# A nanobody against bacterial dihydroorotate dehydrogenase

A tryptophan on a β-strand is the landmark of this site on the target, a bacterial dihydroorotate dehydrogenase. It shares the surface with two tyrosines, several acidic side chains and a loop leading out of a helix.

Target sequence: MDAEIRLVYVTTPDPDIARAIARDVVAGGLAACANILPGMESLYRWLGKLAQAAETVLILKCRAAGFAALAARVKALHPYDVPCIIALPVSDGTPDYLNWLVRESAGVAMPVDEETM

Starting nanobody: EVQLVESGGRLVRTGGSLRLSCAASGRTSDIHAMGWFRQAPGKEREVVAAINVRKGIPWHADFVKGRFTISRDNAKNTVYLQMNSLKPEDTAVYYCAASSIGTPHIEEYDYWGQGTQVTVSS

Here is the predicted structure of the unmutated complex.
């Protein structure tokens, strides 16, 4: 149960917002890592019309037990009123990578040595 | 309904600065985002900047980052666009817009002001 992993899909208006959110939640240990994919196009319904916007995809990986805290923090930092924040269960992965994800998403801020990177 | 009144557009020289204002009135309690758009002659209207007025979180289009700043004054239902380092390419009619209908994407706008002209000369 505690070792279950979530892949969290978030959309943002641009890569700078995605980076700001990612830095916060990864440094805080809420997510183990983030992937930022700029250049995404959204197509959606709005007031009976088809709308289109350029957006950015932010993918986060976390423990299932940590999703609620992660989602709350992402929402607090997000410029949208009702942001897209959804999670998918990770059904399998390479053992060493999954172990790394569990260790690095414990919800405890990791010390970051600015001199090493 | 919601009414938006822009002000502050004028002629300025390249490299100059200008501050636009947009005052919202009417049923403003439904507004959760406000923004600035611009339209140059023969071009489509494009978003310049937006702000979630409940959270105070701004967003700026890439072509204005570092030069323009959107901000709000909650006490007066007013948003501003501070425009610095102006270029001739910034010449356009600038429109204030407000969103009362939420979407989980970049904000869609259902209220619009009349526009204010900004002209940047060489």
């Amino acid at each position: 149960m505690d070792a279950e992993i979530r892949l969290v899909y978030v959309t943002t208006p641009d890569p700078d917002i995605a980076r700001a959110i990612a830095r916060d939640v990864v440094a805080g240990g809420l997510a183990a890592c983030a992937n930022i994919l700029p250049g995404m196009e959204s197509l959606y319904r709005w007031l009976g019309k088809l709308a289109q916007a350029a957006e950015t995809v932010l993918i986060l990986k976390c423990r299932a037990a940590g999703f609620a805290a992660l989602a709350a923090r992402v929402k607090a930092l997000h410029p949208y009123d009702v942001p897209c924040i959804i999670a998918l269960p990770v059904s399998d992965g390479t053992p060493d990578y999954l172990n790394w994800l569990v260790r690095e998403s414990a919800g405890v801020a990791m010390p970051v040595d600015e001199e090493t990177m | 309904e919601v009414q938006l009144v822009e002000s502050g557009g004028r002629l300025v020289r390249t490299g100059g600065s200008l501050r636009l204002s947009c005052a919202a009135s009417g049923r403003t309690s439904d507004i959760h985002a406000m923004g600035w758009f611009r339209q140059a002659p023969g071009k489509e209207r494009e978003v310049v900047a937006a702000i979630n007025v409940r959270k105070g979180i701004p967003w700026h289009a890439d072509f204005v980052k570092g030069r323009f700043t959107i901000s709000r004054d909650n006490a007066k239902n007013t948003v501003y666009l501070q425009m610095n380092s102006l270029k001739p390419e910034d010449t356009a009619v600038y429109y204030c817009a407000a969103s009362s209908i939420g979407t989980p994407h970049i904000e869609e706008y259902d209220y619009w002001g009349q526009g204010t002209q900004v002209t940047v000369s060489s």

All structures and outcomes here are computed predictions, and none has been confirmed by experiment. Residues are numbered sequentially along each chain, not by an antibody scheme.

At the start, the nanobody's CDR2 meets the target around Pro79 and Asp14, while CDR3 reaches target Tyr44, Trp46 and Tyr80. Every change is made in the binder, and each mutant is compared with its parent, the best design so far.

## 1. Lys55Gln/Trp59Asn/Thr103Gln

Lys55 hydrogen-bonds to the backbone of target Lys75, His78 and Tyr80. Trp59 rests on target Pro13 and bonds to Asp14, while Thr103 grazes target Tyr44, Trp46 and Val82.

This mutant is worth a look because it greatly impairs predicted binding. No reliable pose emerges. Removing two CDR2 anchors is a likely cause, though their shares cannot be separated.

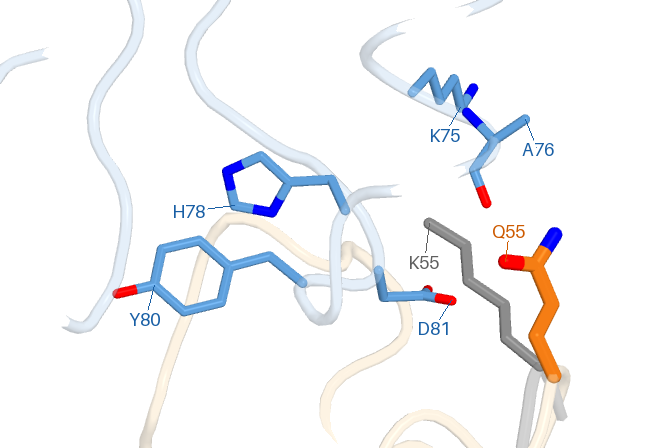
Lys55Gln, laid onto the parent's pose near target Lys75, His78 and Tyr80, with the old side chain gray, the new one orange and target residues blue. The close-ups each come from a single predicted structure, whose polar contacts are dashed; only those that persist from model to model count as bonds in the text.

## 2. His32Arg/Thr103Phe/Glu108Asp

His32 lies against target Asp81, and Thr103 makes only glancing contacts. Glu108 hydrogen-bonds to target Tyr44 and leans on both that ring and Trp46.

What these changes produce is tighter predicted binding, and the mutant becomes the parent. Arg32 and Asp108 keep their predecessors' contacts, and Phe103 brushes target Val82. Binder His105 and Ile106 gain packing against target Tyr80 and Pro13 respectively, so CDR3 may sit better as a whole.

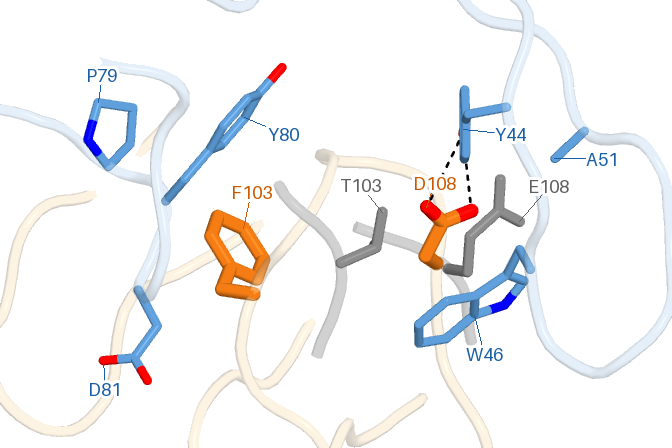
Glu108Asp and Thr103Phe, with target Tyr44, Trp46 and Tyr80.

## 3. Pro104Val/His105Arg/Asp108Leu

Pro104 skims target Trp46 and Tyr80. His105 sits against target Tyr44 and Tyr80 and bonds to Glu55, while Asp108 bonds to target Tyr44.

Relative to the parent, the modelled interaction is weaker. Arg105 forms a salt bridge with target Glu55 and bonds to Tyr44, but Leu108 retains only target Trp46, and binder Ile106 loses its packing. The new polar contacts apparently do not repay these losses.

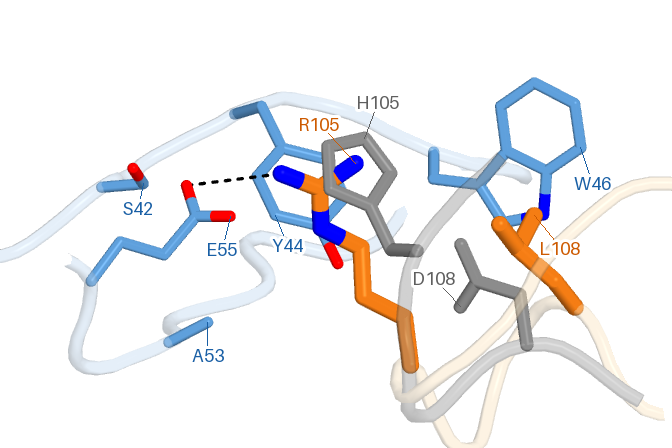
His105Arg and Asp108Leu near target Tyr44, Trp46 and Glu55, with the parent laid onto the new pose.

## 4. Arg32His/Pro104Val/Asp108Glu

Arg32 touches target Asp81, Pro104 lies at the fringe of the interface, and Asp108 engages target Tyr44 and Trp46.

Here the prediction is that binding is down. His32 bonds to target Asp81, Val104 reaches target Pro13, and Glu108 keeps the bond to target Tyr44. Binder His105, however, trades packing on both target tyrosines for Ala53, which may contribute to the decline.

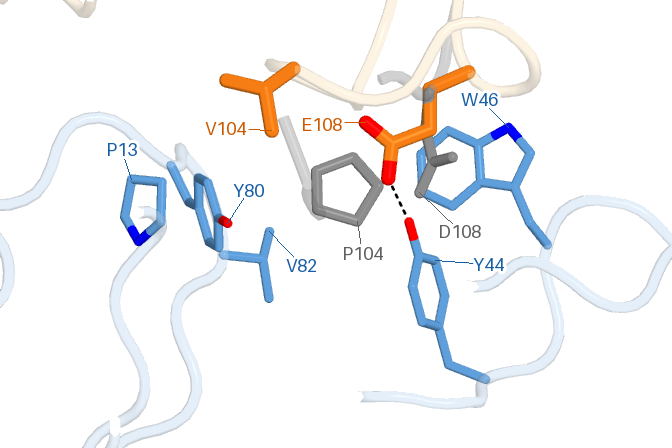
Asp108Glu and Pro104Val, with target Pro13, Tyr44 and Trp46.

## 5. Asn52Tyr/Ile106Val/Glu107Leu

Asn52 hydrogen-bonds to the backbone of target Pro79. Ile106 rests against target Pro13 and Tyr80, and Glu107 just reaches target Gln52.

The mutant is notable for severely impairing predicted binding, and it cannot be placed with confidence. A tyrosine may be too large to replace a short amide that approaches the target's backbone, although the other changes could also be responsible.

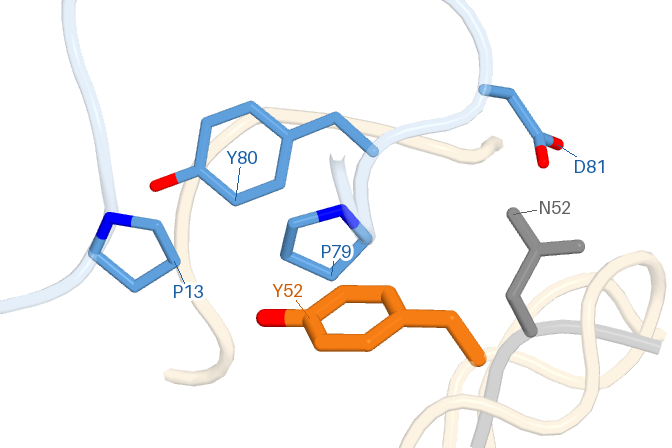
Asn52Tyr, with target Pro79, Tyr80 and Asp81.

## 6. Phe103Arg/Pro104Ser/Asp110Ser

All three parent residues touch the target lightly: Phe103 at Val82, Pro104 at Trp46 and Tyr80, and Asp110 at Leu47.

What results is weaker computed binding. Arg103 and Ser104 remain marginal, and Ser110 has no lasting contact. Binder Ile106 leaves target Pro13, and binder Asp108 stops packing against target Tyr44, suggesting an indirect effect through loop shape.

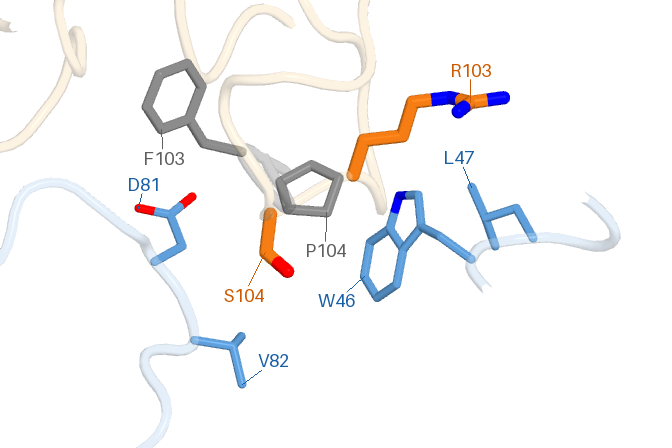
Phe103Arg and Pro104Ser near target Trp46 and Val82, with the parent laid onto the new pose.

## 7. Phe103Val/Ile106Leu/Tyr109Asn

Ile106 fits against target Pro13 and Tyr80, whereas Phe103 and Tyr109 only graze target Val82 and Trp46 respectively.

Compared with the parent, the predicted interaction is far weaker, with no dependable pose. Leucine's different branching may fit poorly, or Tyr109 may support the conformation of CDR3.

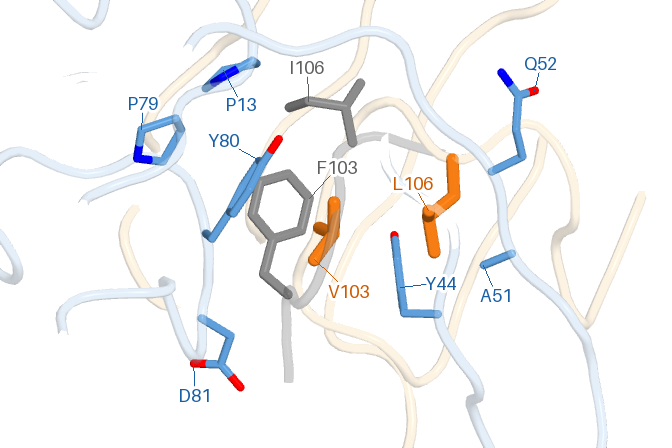
Phe103Val and Ile106Leu, with target Pro13, Tyr44 and Tyr80.

## 8. Ser29Leu/Gly102Ala/Tyr109Phe

Ser29 has no steady partner, Gly102 brushes target Asp81, and Tyr109 brushes target Trp46.

The call for this mutant is that predicted binding is sharply down. Its placement is uncertain, and such faint contacts do not explain the loss. One possibility is that the loop needs glycine's small size or backbone freedom.

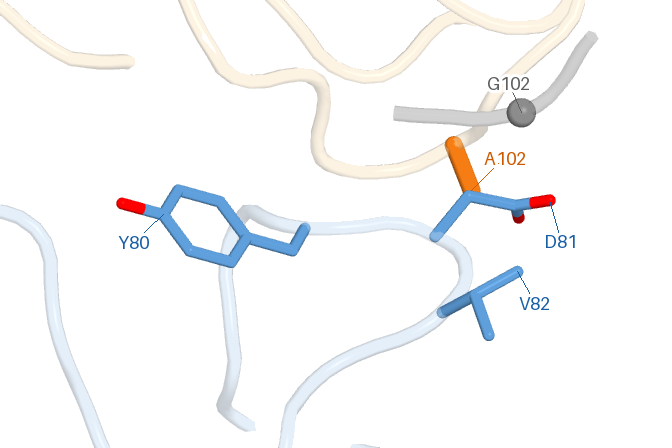
Gly102Ala, laid onto the parent's pose beside target Tyr80, Asp81 and Val82.

## 9. Arg54Asn/Glu107Asp/Asp108Glu

Arg54 lightly touches target Asp81, as Glu107 does target Gln52. Asp108 holds the hydrogen bond to target Tyr44.

These changes merit attention because they greatly impair modelled binding. The pose shifts, Asn54 and Asp107 find no steady partners, and Glu108 pairs with target Lys49. Preserving the charges at 107 and 108 is evidently no guarantee of preserving their contacts.

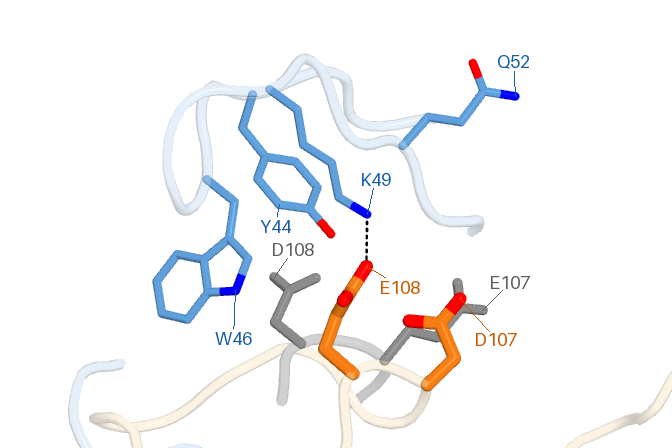
Asp108Glu and Glu107Asp, with target Tyr44, Lys49 and Gln52.

## 10. Gly102Lys/Phe103Leu/Asp108Val

Gly102 and Phe103 skim target Asp81 and Val82, while Asp108 bonds to target Tyr44 and lies against Trp46.

What this combination produces is much weaker predicted binding. Lys102 contacts target Asp81 and Val82, and Val108 keeps the aromatic packing without the hydrogen bond. Binder Arg32, His105 and Ile106 each lose a contact, so crowding at 102 may compound the missing bond.

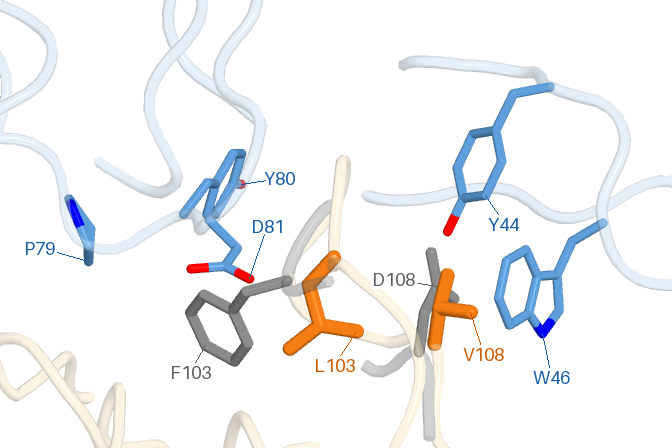
Asp108Val and Phe103Leu, with target Tyr44, Trp46 and Asp81.

## 11. Lys55Leu/Pro104Thr/Tyr109Gly

Lys55 bonds to the target backbone where the helix bearing Lys75 ends. Pro104 and Tyr109 both graze target Trp46.

Relative to the parent, the computed interaction is far weaker, and no convincing pose remains. Exposed carbonyls at a helix end suit lysine's ammonium group, which leucine cannot imitate. The CDR3 changes may add to the loss.

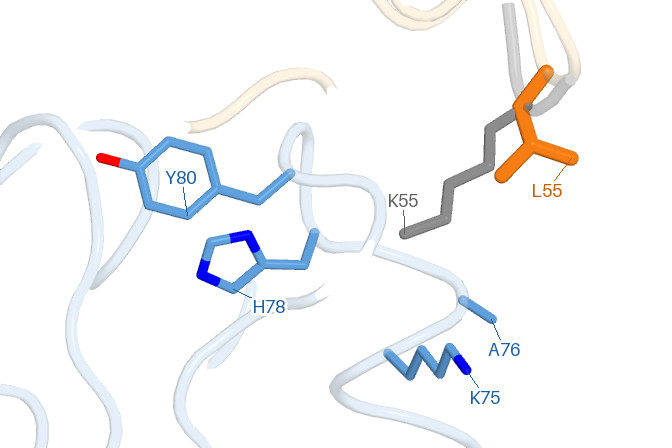
Lys55Leu, laid onto the parent's pose near target Lys75, His78 and Tyr80.

## 12. Arg32His/Ile101Pro/Tyr109Leu

Arg32 meets target Asp81, Ile101 covers target Trp46 and Leu47, and Tyr109 just reaches that tryptophan.

The verdict is that predicted binding is far down. His32 bonds to target Asp81, but Pro101 and Leu109 make no steady contact. Lost hydrophobic cover on the tryptophan is a plausible cause, and proline may also distort the loop.

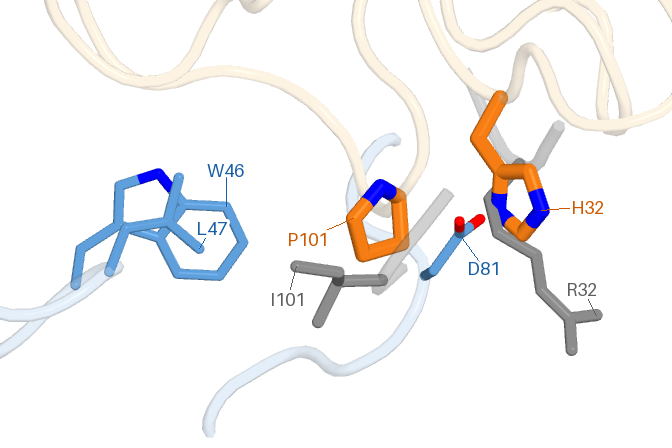
Ile101Pro and Arg32His, with target Trp46, Leu47 and Asp81.

## 13. Ile57Trp/Ser99Tyr/Asp110Tyr

Ile57 nestles against target Leu77 and Pro79. Ser99 and Asp110 have slight contact with target Trp46 and Leu47 respectively.

This mutant is instructive because it badly impairs predicted binding, leaving no trustworthy pose. Three bulky aromatic side chains may be more than the interface or the loops can accommodate.

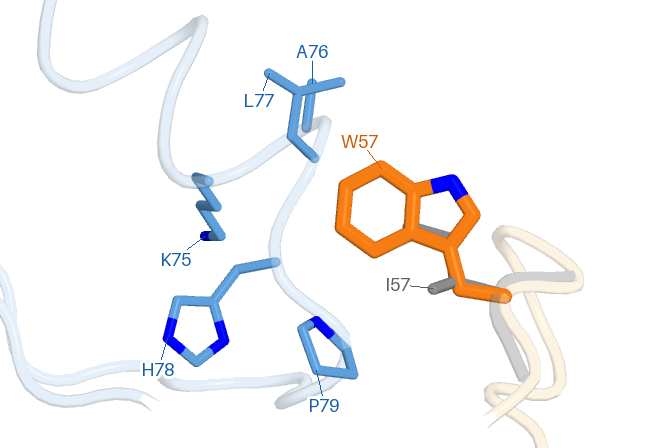
Ile57Trp, laid onto the parent's pose near target Leu77, His78 and Pro79.

## 14. Phe103Thr/Pro104Val/Asp108Glu

Phe103 brushes target Val82, Pro104 skims target Trp46 and Tyr80, and Asp108 bonds to target Tyr44.

What these changes yield is much tighter predicted binding, and the mutant becomes the parent. Val104 presses on target Tyr80, Thr103 grazes target Pro79 and Tyr80, and Glu108 keeps the hydrogen bond. In CDR2, Asn52, Ile57 and Trp59 each gain a contact.

Mutant 4 also carries Val104 and Glu108 yet fares worse, differing only in having His32 and Phe103. Any benefit from the pair therefore seems to depend on Arg32, Thr103 or both.

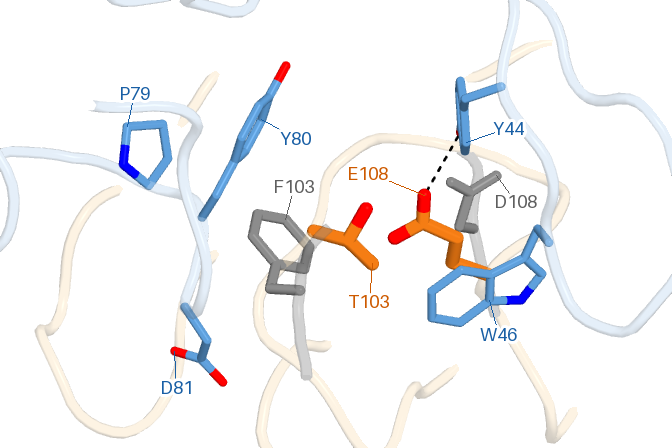
Asp108Glu and Phe103Thr, with target Tyr44, Trp46, Pro79 and Tyr80.

## 15. Lys55Gln/Ile101Lys/Glu108Trp

In the new parent, Lys55 still caps the target helix, Ile101 spans target Trp46 and Asp81, and Glu108 bonds to target Tyr44.

Against this parent, the expected interaction is far weaker, and the pose is unresolved. Contacts in both CDR2 and CDR3 are probably disrupted, so no single change can take the blame.

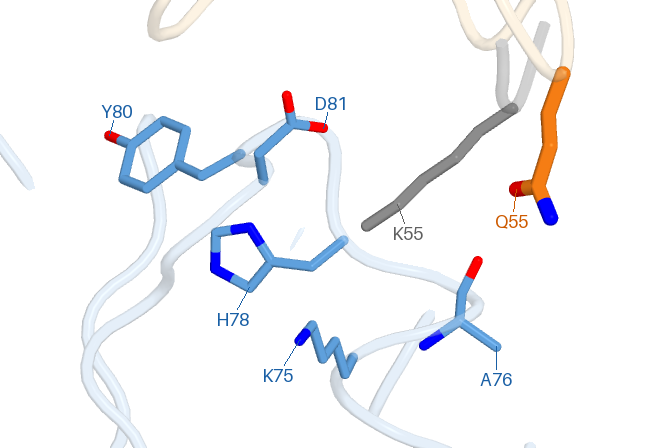
Lys55Gln, laid onto the parent's pose beside target Lys75, His78 and Tyr80.

## 16. Lys55Tyr/Ile57Asn/Ile101Leu

Lys55 and Ile57 hold the target stretch from Lys75 to Tyr80, while Ile101 contacts target Trp46 and Asp81.

Here the call is that modelled binding falls steeply. The nanobody adopts a different pose, with Tyr55 and Asn57 beside target Tyr44 and Leu101 disengaged. This suggests that the original CDR2 contacts help set its orientation.

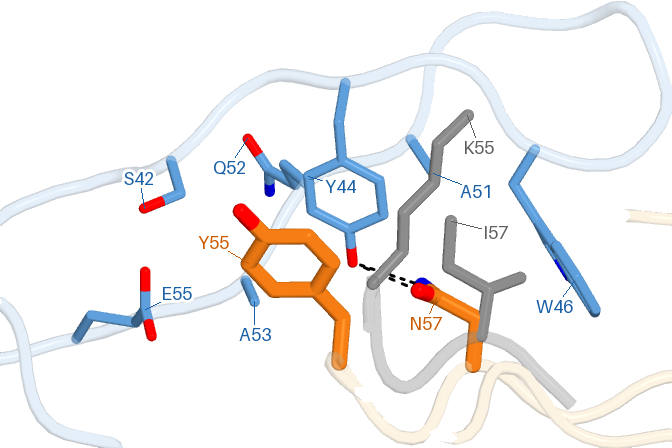
Lys55Tyr and Ile57Asn near target Tyr44, Trp46 and Glu55, with the parent laid onto the new pose.

## 17. Ile101Arg/Glu107Thr/Glu108Leu

All three parent residues meet target Trp46, Glu107 through a backbone hydrogen bond. Glu108 also bonds to target Tyr44.

The mutant deserves a look because it strongly impairs predicted binding. Arg101 and Leu108 still lie against the tryptophan, but Thr107 only skims the target and both hydrogen bonds disappear. Packing alone appears insufficient here.

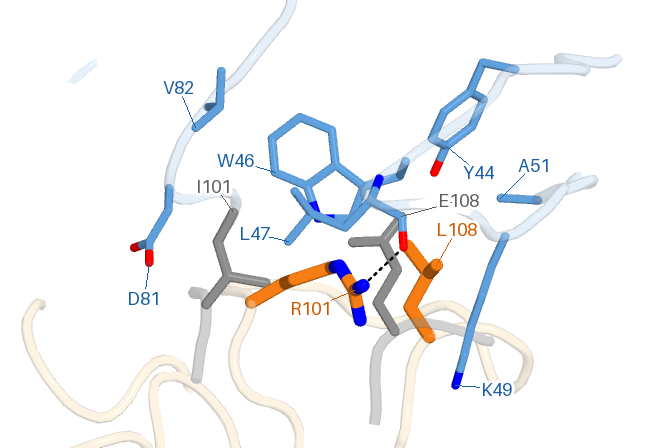
Ile101Arg and Glu108Leu, with target Tyr44, Trp46, Leu47 and Ala51.

## 18. Ser99Ala/His105Pro/Glu108Tyr

Ser99 has no lasting contact. His105 bonds to target Glu55 and Tyr80 and touches Ala53, while Glu108 bonds to target Tyr44.

What follows is weaker predicted binding. Pro105 retains only target Ala53, Tyr108 meets target Tyr44 and Trp46 without a hydrogen bond, and binder Glu107 loses its backbone bond. The missing polar contacts are the likely cost.

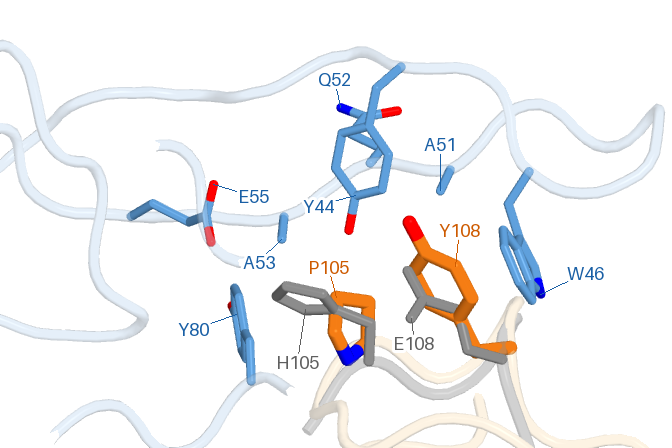
His105Pro and Glu108Tyr, with target Tyr44, Trp46, Glu55 and Tyr80.

## 19. Lys55Gln/Ile57Leu/His105Tyr

Lys55 bonds to the target backbone, Ile57 lies along target Leu77, His78 and Pro79, and His105 links target Glu55 and Tyr80.

Relative to the parent, the predicted interaction is far weaker, with no secure pose. Glutamine lacks lysine's charge and reach, and tyrosine may not fit where histidine does, but neither effect is isolated.

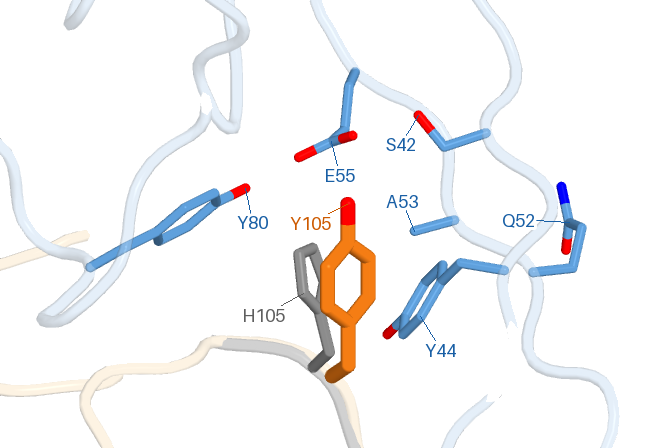
His105Tyr, laid onto the parent's pose near target Tyr44, Glu55 and Tyr80.

## What the target wants from a binder

Mutant 14 ranks highest, with predicted binding far better than that of the start. Because positions 103 and 108 return to their starting residues, its net changes are His32Arg/Pro104Val.

Final nanobody: EVQLVESGGRLVRTGGSLRLSCAASGRTSDIRAMGWFRQAPGKEREVVAAINVRKGIPWHADFVKGRFTISRDNAKNTVYLQMNSLKPEDTAVYYCAASSIGTVHIEEYDYWGQGTQVTVSS

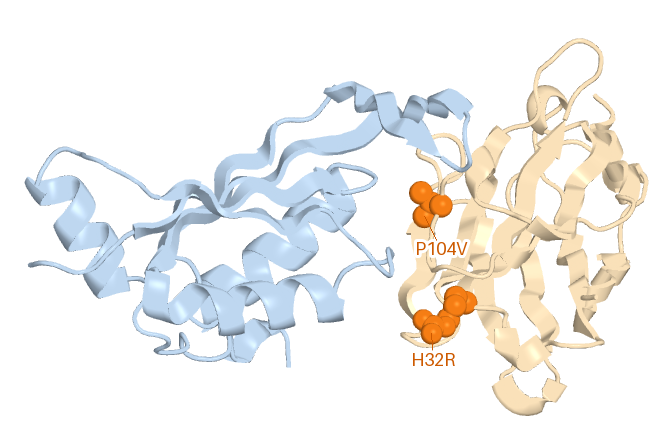
The final complex, with the target pale blue, the binder pale orange and side chains that differ from the start as orange spheres.

In CDR2, the predictions favor a long, positive donor, Lys55, against the backbone at the target's helix end, supported by a small amide at 52 and a branched hydrophobe at 57 around target Pro79. Binder Trp59 covers target Pro13 and Ile17 and bonds to Asp14. Basic side chains answer the acidic patches, with Arg32 at target Asp81 and framework Lys65 at target Asp14 and Asp16.

In CDR3, they favor aliphatic packing, Ile101 on target Trp46 and Val104 on target Tyr80, with Gly102 bonding through its backbone to target Asp81 and a small threonine at 103. Polar contacts complete the fit: His105 with target Glu55 and Tyr80, Glu107 with target Trp46 through a backbone bond, and a carboxylate at 108 with target Tyr44. Either aspartate or glutamate can serve at 108, depending on the rest of the design.

The predictions disfavor replacing Lys55, enlarging Gly102, or exchanging the hydrogen bonds at 105 and 108 for packing alone. Mutants that alter Ile57, Ile101, Ile106 or Tyr109 also rank far lower. Since every mutant combines several changes, these preferences are inferred from recurring patterns.